How can a binder get a grip on a surface that mixes aromatic rings, polar side chains and the bare backbone of glycine-rich loops? Covering a ring frees it from water, but covering a polar group is costly unless its hydrogen bonds are replaced. That is the problem posed by our target, a DUF1697 domain-containing protein from Lactobacillaceae. All the structures and binding effects here are computed, and none has been measured.

The target: MDYLLILRGINGGSYHPVKMATLRALLTAAGFVHVTSYANSGNLCFTSNQSQPACEQRIAAVLSNNFAFPINFGVFAKSAFLAELQQAPTWWDGQGNRQHMCLFKLQDYGEHDTWLHDHLAPIDQVAMTPHLIFWTVAATGNFQHSWYGQVWGTAFYRQTSTRSYRTTHKLWQLLQERTT

The starting binder, a nanobody: QVQLVESGGGLVQAGGSLRLSCAVSGRILSNYIIGWFRQAPGKEREFVAGILWSGGTTYVADSAKGRFTISRDNAKNSVYLQMDSLKPEDTALYYCAAAHFRPTDDPFSAGNFDYWGQGTQVTVSS

In silico complex, binder last:
């Protein structure tokens, strides 16, 4: 079974440095197969016969044993990610002067969905799947009026990882192209 | 088109307090972040605290939580960093910086900031 691994908050300048070649080698040594990565933000694909929770536990051990700082992350089955991206609303289309984001719900994601819906501003558009949040802000110049501009520093923000529209579709493409 | 001038640095004993000020001038958009960074000798610049220019949402780095507070004075176009319970490891050159806020996991990385002040030295003796 193929999986997507999303790491949160790595490689911000000198902050929480993670060399992708090192991480790929550590995951391979841990028994994961065909470990690949895209960019430096912590987007990896791998193959395993283990369940998603078992992969998650193993990756948690790899990260905690090999890096001096905590790294939050999420593990997503290929089939779930591909199916959930197909549920993206029509307004999440990468067009215009709008900000289009996909937030990945990480391994420690709490009970945030209702709280998020209760706090949206009129310029926010949000749709959720079990593992993803599609979030569009109607105009970039009005970002200060959005709820997304207000979530930084919350548990919700720390328990999600944000990717752009373009990166999300690239990850979808890369997972589709895997031949195991 | 944005100018930032820091002040308030100096020498202080461990356990003491300082307040840094950042005077902000020029064209500031409501979606800007103003942040404090610091750079110790031989290290990269690291984020300390930030504030959204509009709305006032704040974030404080884990190393400073419970000790440092960021605030804004709208009347004076100034941002303040109140530093309490100072430790020798807080010794650094402190910079004020400004950026257009962008949706990312790491909106506070130094690479996202477009405008920088000259810095003010904070030295904490033991």
């Amino acid at each position: 079974m193929d999986y997507l691994l999303i790491l949160r908050g790595i490689n911000g300048g000198s902050y929480h440095p993670v060399k992708m070649a090192t991480l790929r080698a550590l995951l391979t040594a841990a028994g994961f197969v065909h470990v690949t990565s895209y960019a430096n933000s912590g987007n990896l694909c791998f193959t395993s016969n283990q369940s998603q929770p078992a992969c998650e536990q193993r990756i948690a051990a790899v990260l905690s044993n090999n890096f001096a700082f905590p790294i939050n992350f999420g593990v997503f089955a290929k089939s779930a990610f591909l199916a959930e991206l197909q549920q993206a609303p029509t307004w999440w289309d990468g067009q215009g002067n709008r900000q289009h984001m996909c937030l990945f719900k990480l391994q420690d994601y709490g009970e945030h969905d209702t709280w998020l819906h209760d706090h949206l501003a009129p310029i926010d558009q949000v749709a959720m799947t079990p593992h993803l949040i599609f979030w569009t802000v109607a105009a970039t110049g009005n970002f200060q009026h959005s709820w997304y501009g207000q979530v930084w520093g919350t548990a919700f923000y720390r328990q999600t990882s944000t990717r752009s529209y373009r990166t999300t579709h690239k990850l979808w493409q890369l997972l589709q192209e895997r031949t195991t | 088109q944005v100018q930032l001038v820091e002040s308030g640095g100096g020498l202080v004993q461990a356990g003491g307090s300082l307040r840094l000020s950042c005077a902000v001038s020029g064209r500031i958009l409501s979606n800007y972040i103003i942040g404090w960074f610091r750079q110790a000798p031989g290290k990269e610049r690291e984020f300390v605290a930030g504030i959204l220019w509009s709305g006032g949402t704040t974030y404080v780095a884990d190393s400073a939580k419970g000790r440092f507070t960021i605030s804004r004075d709208n009347a004076k176009n100034s941002v303040y960093l109140q530093m309490d319970s100072l430790k020798p490891e807080d010794t650094a050159l402190y910079y004020c910086a400004a950026a257009h806020f962008r949706p990312t996991d790491d909106p506070f990385s130094a690479g996202n900031f477009d405008y920088w002040g000259q810095g003010t030295q904070v030295t904490v003796s033991s």

Numbering runs sequentially along each chain, without an antibody scheme. Substitutions are always in the binder, mostly in its three binding loops, CDR1, CDR2 and CDR3. Each mutant is compared with the parent sequence, meaning the best design so far.

The starting binder has no reliable placement on the target, so we cannot say what its residues touch. Suppose F101Y, D105N and D106T were present in CDR3. Would it become a poorer binder?

Prediction: Yes, a poorer one. These substitutions add a hydroxyl and remove two negative charges, but the mutant is no more clearly placed, so contacts offer no explanation.

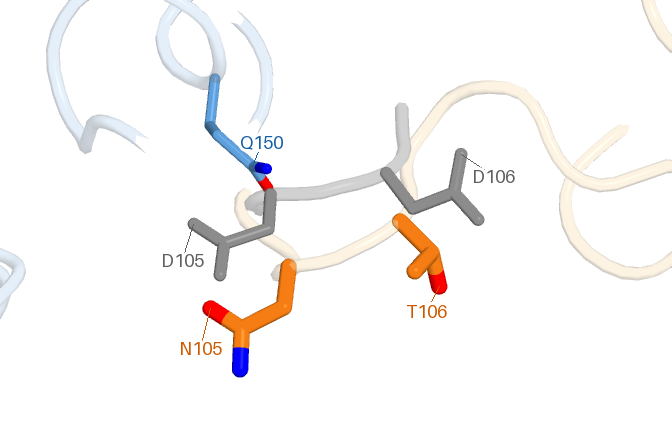
D105N and D106T near target Q150, with the old binder laid onto the new pose; in close-ups, old side chains are gray, new ones orange and target residues blue. Here and below, any dashes link polar atoms that lie close in one sampled model; the text counts only contacts that most of the models share.

Still without known contacts, take I51V in CDR2 with F101G and D106K in CDR3. Does this version improve on the parent sequence?

Prediction: No, binding declines. An aromatic ring is gone and a charge is reversed, but with neither binder convincingly positioned, the cause stays open.

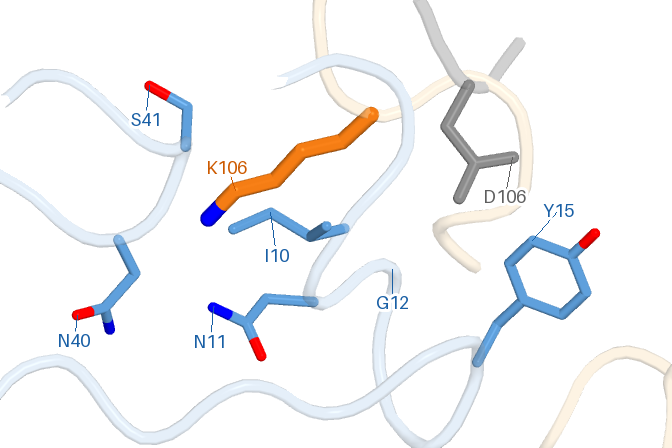
D106K with target I10, N11, G12 and Y15.

Now pair G55S in CDR2 with D106L, again on the unplaced starting binder. Does this mutant retain less affinity than the parent sequence?

Prediction: No, it holds more. A defined pose appears, with L106 resting against the target's G9 and Y15, and S55 grazing its Q144. Leucine probably covers that ring and backbone without the cost of stripping water from a carboxylate, though the two substitutions are not separated. Both are carried forward.

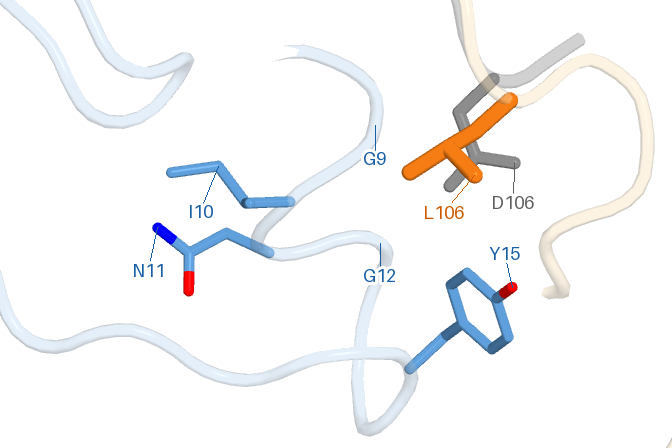
D106L with target G9, G12 and Y15.

In this pose, the binder's F108 lies against target W152, I33 just reaches the same ring, and S109 sits on target G12. Would I33F, F108M and S109T together weaken binding?

Prediction: Yes, greatly. The model can no longer place the binder reliably. Methionine may be a poor substitute for a flat ring beside tryptophan, and the larger residues at 33 and 109 may crowd their surroundings.

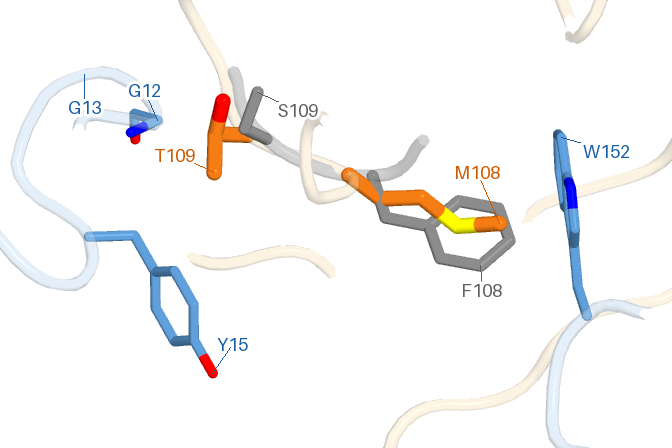
S109T and F108M laid onto the earlier pose, with target G12, Y15 and W152.

Neither S30 in CDR1 nor R102 in CDR3 touches the target consistently. Is binding improved when S30F and R102F put aromatic rings there?

Prediction: No, it falls sharply. The pose becomes uncertain, and no lost side-chain contact accounts for that. Perhaps the loops need these polar residues to keep their shape.

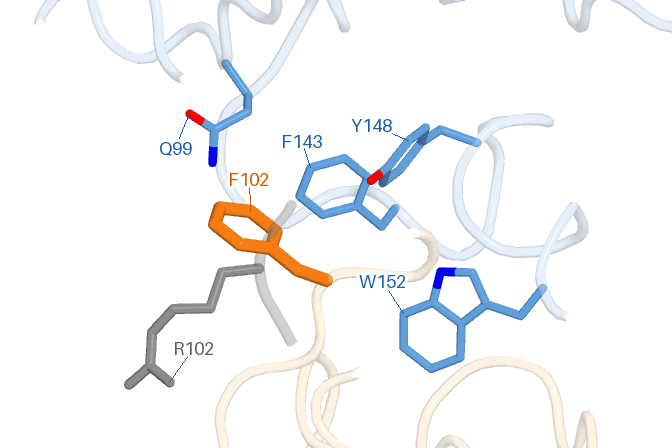
R102F laid onto the earlier pose, with target Q99, F143, Y148 and W152.

The binder's Y59 hydrogen-bonds to the backbone of target G149 and leans on W152, while T57 brushes target Q150 and I33 brushes W152. Does a mutant with I33E, T57I and Y59V have less affinity?

Prediction: Yes, it has less. No dependable pose remains. Valine has neither the reach nor the hydroxyl of tyrosine, and a charge beside the tryptophan may also be unwelcome.

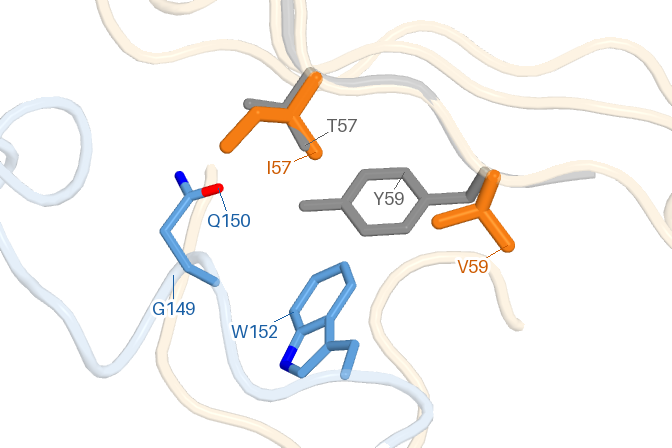
T57I and Y59V laid onto the earlier pose, with target G149, Q150 and W152.

P103 nestles among the target's Q99, M101, F143 and Y148, L106 covers its G9 and Y15, and G111 makes no lasting contact. Suppose we introduce P103F, L106D and G111D. Would the binder be poorer?

Prediction: Yes, far poorer. Its placement is again unclear. Position 106 is back to the aspartate of the unplaced starting binder, which makes it a natural suspect, although three simultaneous substitutions cannot settle the matter.

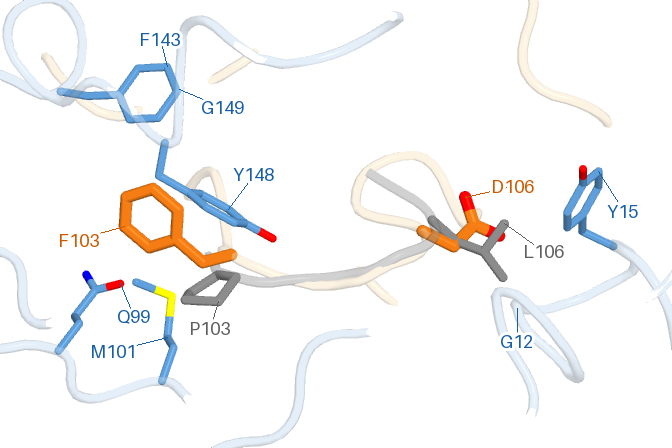
P103F and L106D with target G12, Y15, Q99, M101, F143 and Y148.

The binder's D105 forms a salt bridge with target R163 and lies against R8 and S161. It hydrogen-bonds to S161 and to the backbone of G9 and T162, and its own backbone bonds to target Y157. F108 rests on target W152. Do D105Y and F108K improve binding?

Prediction: No, binding drops steeply. The mutant has no settled pose. Tyrosine is unlikely to reproduce the network around a compact carboxylate, and lysine takes an aromatic partner from W152, so either could be responsible.

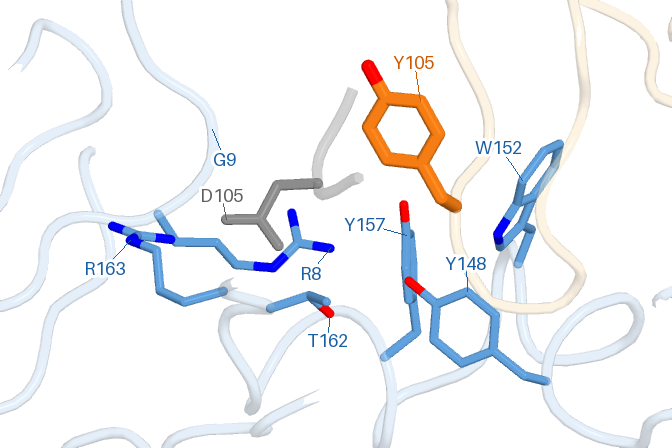
D105Y laid onto the earlier pose, with target R8, G9, Y157, T162 and R163.

Return to P103, in its pocket of target Q99, M101, F143 and Y148. Combine P103F with T57S, at the fringe of target Q150, and S109A, against target G12. Does this mutant keep less affinity than the parent sequence?

Prediction: No, it gains affinity. F103 keeps the proline's neighbors and also reaches target V137, suggesting that it fills the largely nonpolar pocket more completely. S57 hydrogen-bonds to Q150, A109 stays on G12, and the binder's N31 now meets target F143. The credit is shared, but phenylalanine evidently fits at 103, which points toward the two aspartates in its earlier appearance. This mutant becomes the parent sequence.

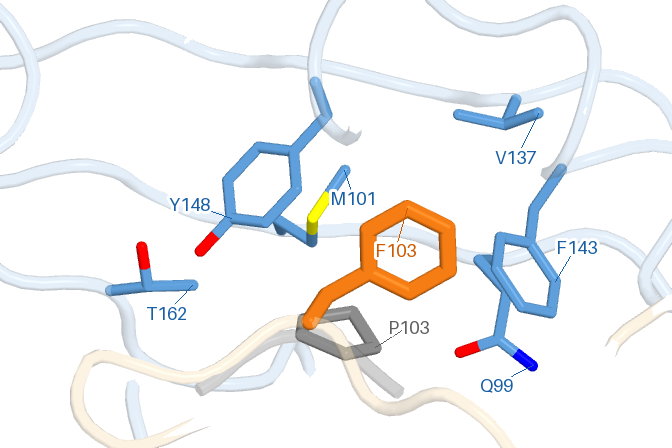
P103F with target Q99, M101, V137, F143 and Y148.

Beside the pocket-bound F103, the backbone of T104 hydrogen-bonds to target Y148 and Y157, and L106 still covers target G9 and Y15. Would F103Y, T104W and L106T make a weaker binder?

Prediction: Yes, a much weaker one. The pose is no longer credible. Plausibly, the new hydroxyl is buried without a partner, tryptophan disturbs the loop's backbone, or threonine covers too little of Y15.

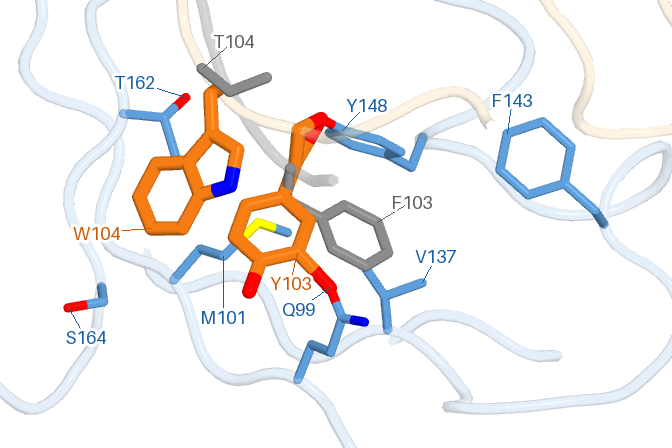
F103Y and T104W with target M101, V137, F143 and Y148.

In CDR2, S54 sits against target Q144, whereas T58, like F113 in CDR3, has no persistent contact. Does the version with S54G, T58S and F113M bind better?

Prediction: Yes, binding improves. G54 only skims Q144, which now hydrogen-bonds to the binder's S30. S58 lightly touches target W152, and M113 stays out of contact. Trimming CDR2 may let the loops settle differently, though these small contact changes only partly explain the gain. All three substitutions join the parent sequence.

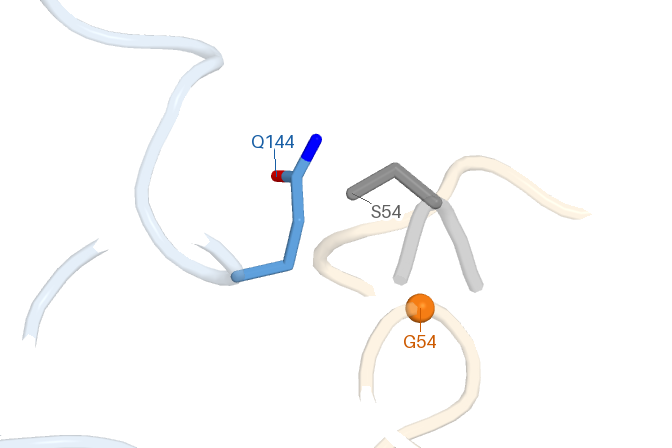
S54G with target Q144.

The binder's N31 lies on target F143, A110 grazes target G12, and H100 makes no steady contact. Is affinity lower with N31D, H100G and A110V?

Prediction: No, it is about the same. D31 stays on F143 and adds hydrogen bonds to the backbone of target F143 and Q144, while G100 and V110 remain peripheral. The new bonds may merely repay the cost of desolvating a charge. The parent sequence stays.

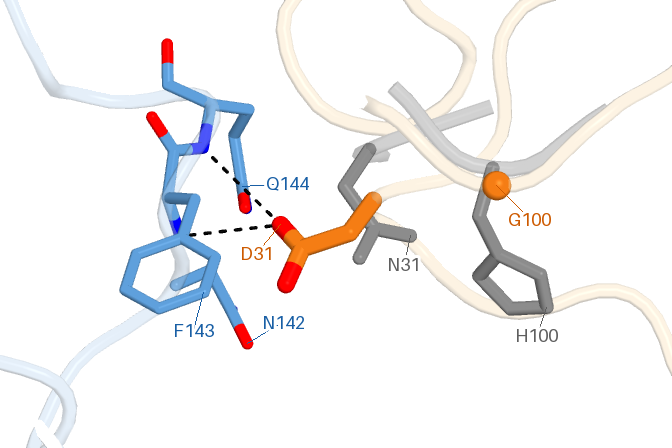
N31D and H100G with target N142, F143 and Q144.

Suppose S58G removed the light touch on target W152, and D105Y replaced the aspartate paired with target R163, this time leaving F108 intact. Would the binder be poorer?

Prediction: Yes, very much so. It cannot be placed with confidence. Since S58 contributes so little contact, losing the aspartate's salt bridge and hydrogen bonds is the likelier cause.

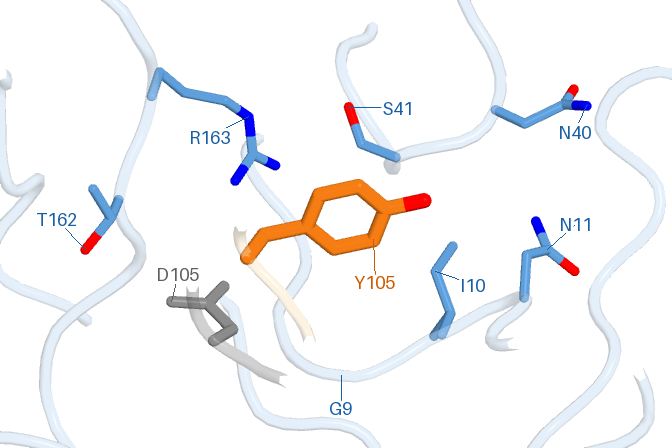
D105Y with target G9, S41, T162 and R163.

In the current parent sequence, S57 skirts target G149, Q150 and W152, Y59 lies against target W152 and G153, and D105 keeps its polar network. Would S57N, Y59F and D105K improve binding?

Prediction: No, it declines severely. No clear pose emerges. The CDR2 substitutions may contribute, but lysine would bring a positive charge toward R163 and offer hydrogen-bond donors where acceptors are needed.

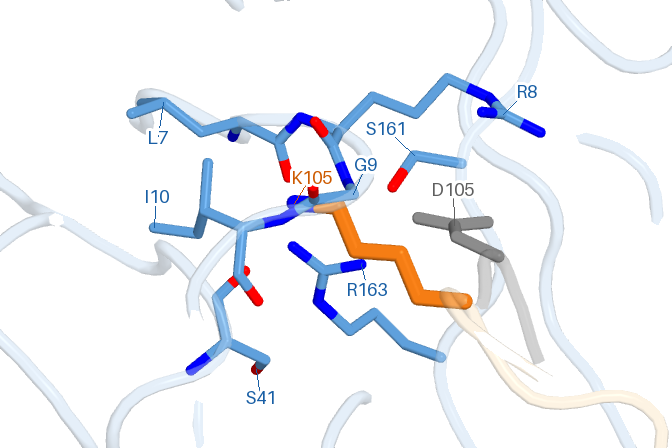
D105K laid onto the earlier pose, with target R8, G9, S161 and R163.

I33 only just reaches target W152, while F108 presses against it. Does the I33N and F108Y mutant retain less affinity?

Prediction: Yes, far less. Both new residues keep those contacts, yet the binder's Y59 leaves W152 and its S30 loses the hydrogen bond to target Q144. Added polarity around the tryptophan may shift the neighboring loops, although the size of the loss is hard to explain from contacts alone.

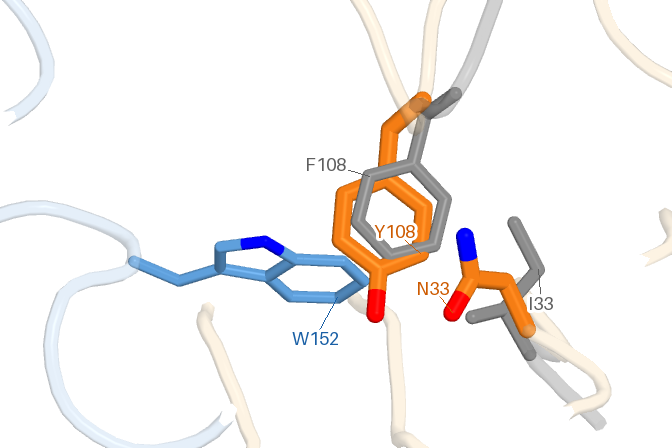
F108Y and I33N with target W152.

L52 spans target Q144 and W152, P107 also rests on W152, and D105 pairs with target R163. If L52Y, D105Q and P107Y were present, would binding suffer?

Prediction: Yes, heavily. The binder loses its defined position. Glutamine can hydrogen-bond but is longer than aspartate and uncharged, and two added tyrosines could overcrowd W152.

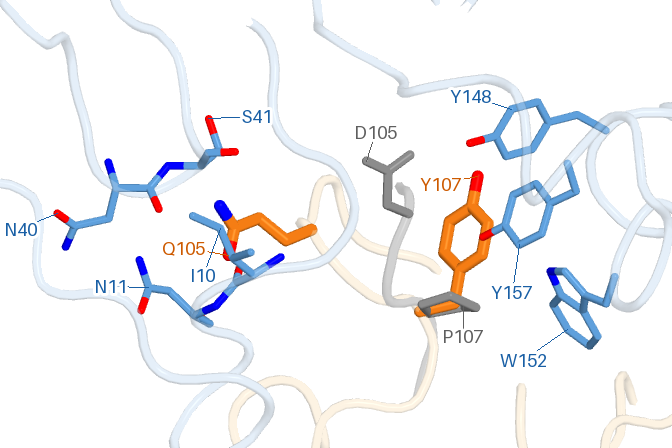
D105Q and P107Y laid onto the earlier pose, with target Y148, W152 and Y157.

Consider S57, at the edge of target Q150, F103, in the pocket beside target F143 and Y148, and F108, on target W152. Do S57M, F103I and F108T give better binding?

Prediction: No, much worse. The pose is again unresolved. Isoleucine and threonine both branch near the backbone and probably cannot cover the surfaces that the two rings did.

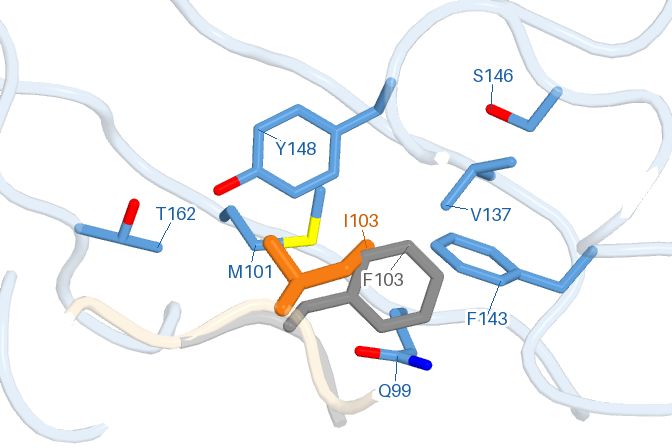
F103I with target Q99, M101, V137, F143 and Y148.

With N31 on target F143, L52 against target Q144 and W152, and S57 near target Q150, we make N31D, L52F and S57N. Does this mutant hold less affinity than the parent sequence?

Prediction: Yes, it holds less. N57 hydrogen-bonds to Q150, D31 moves to target G141, and the binder's S30 bonds to that glycine's backbone. However, F52 merely brushes target Q144 and G149, and the binder's F101 loses its packing on G149 and W152. The bulkier residue at 52 may displace its neighbor, giving up more than the hydrogen bonds return.

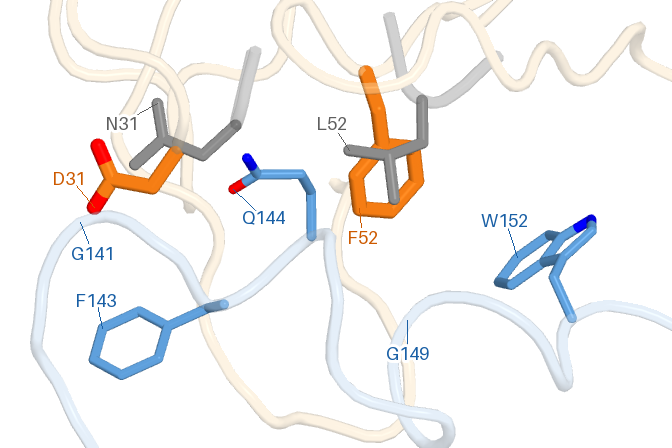
L52F and N31D with target G141, F143, Q144, G149 and W152.

The best design is therefore the mutant that introduced S54G, T58S and F113M, and it also carries G55S, T57S, P103F, D106L and S109A. It is predicted to bind far better than the starting nanobody, with moderate confidence in the modelled interface.

Its sequence: QVQLVESGGGLVQAGGSLRLSCAVSGRILSNYIIGWFRQAPGKEREFVAGILWGSGSSYVADSAKGRFTISRDNAKNSVYLQMDSLKPEDTALYYCAAAHFRFTDLPFAAGNMDYWGQGTQVTVSS

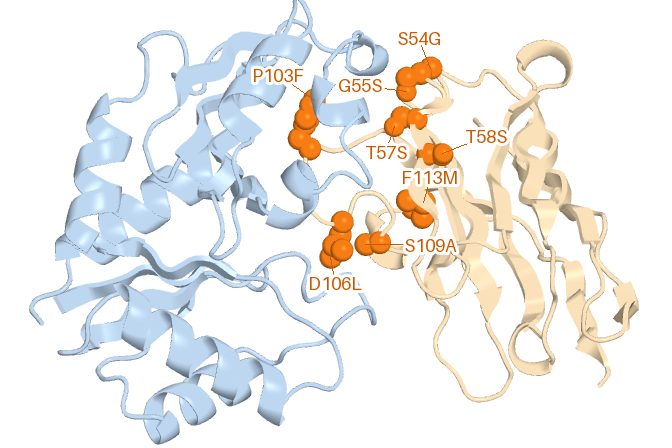
The final complex, with the target pale blue, the binder pale orange and side chains that differ from the start as orange spheres.

So what does this target want? Because the substitutions came in groups, each preference is an inference, but the predictions favor an interface carried by CDR3. They favor aspartate at 105, facing the target's R163 and nearby backbone; phenylalanine at 103, in the pocket lined by M101, V137, F143 and Y148; and leucine at 106, over G9 and Y15. Between them, the backbone of T104 should stay within reach of target Y148 and Y157.

The target's W152 is best surrounded by the binder's L52, Y59, F101, P107 and F108. At the margins, the favored design has small residues at 54, 57, 58 and 109, with S30 bonding to target Q144, N31 on target F143 and framework E44 against target S14.

The predictions argue against replacing D105, putting polar or charged side chains at 106, adding polarity or bulk around W152, and trading nonpolar packing for extra hydrogen bonds at the edge of the site.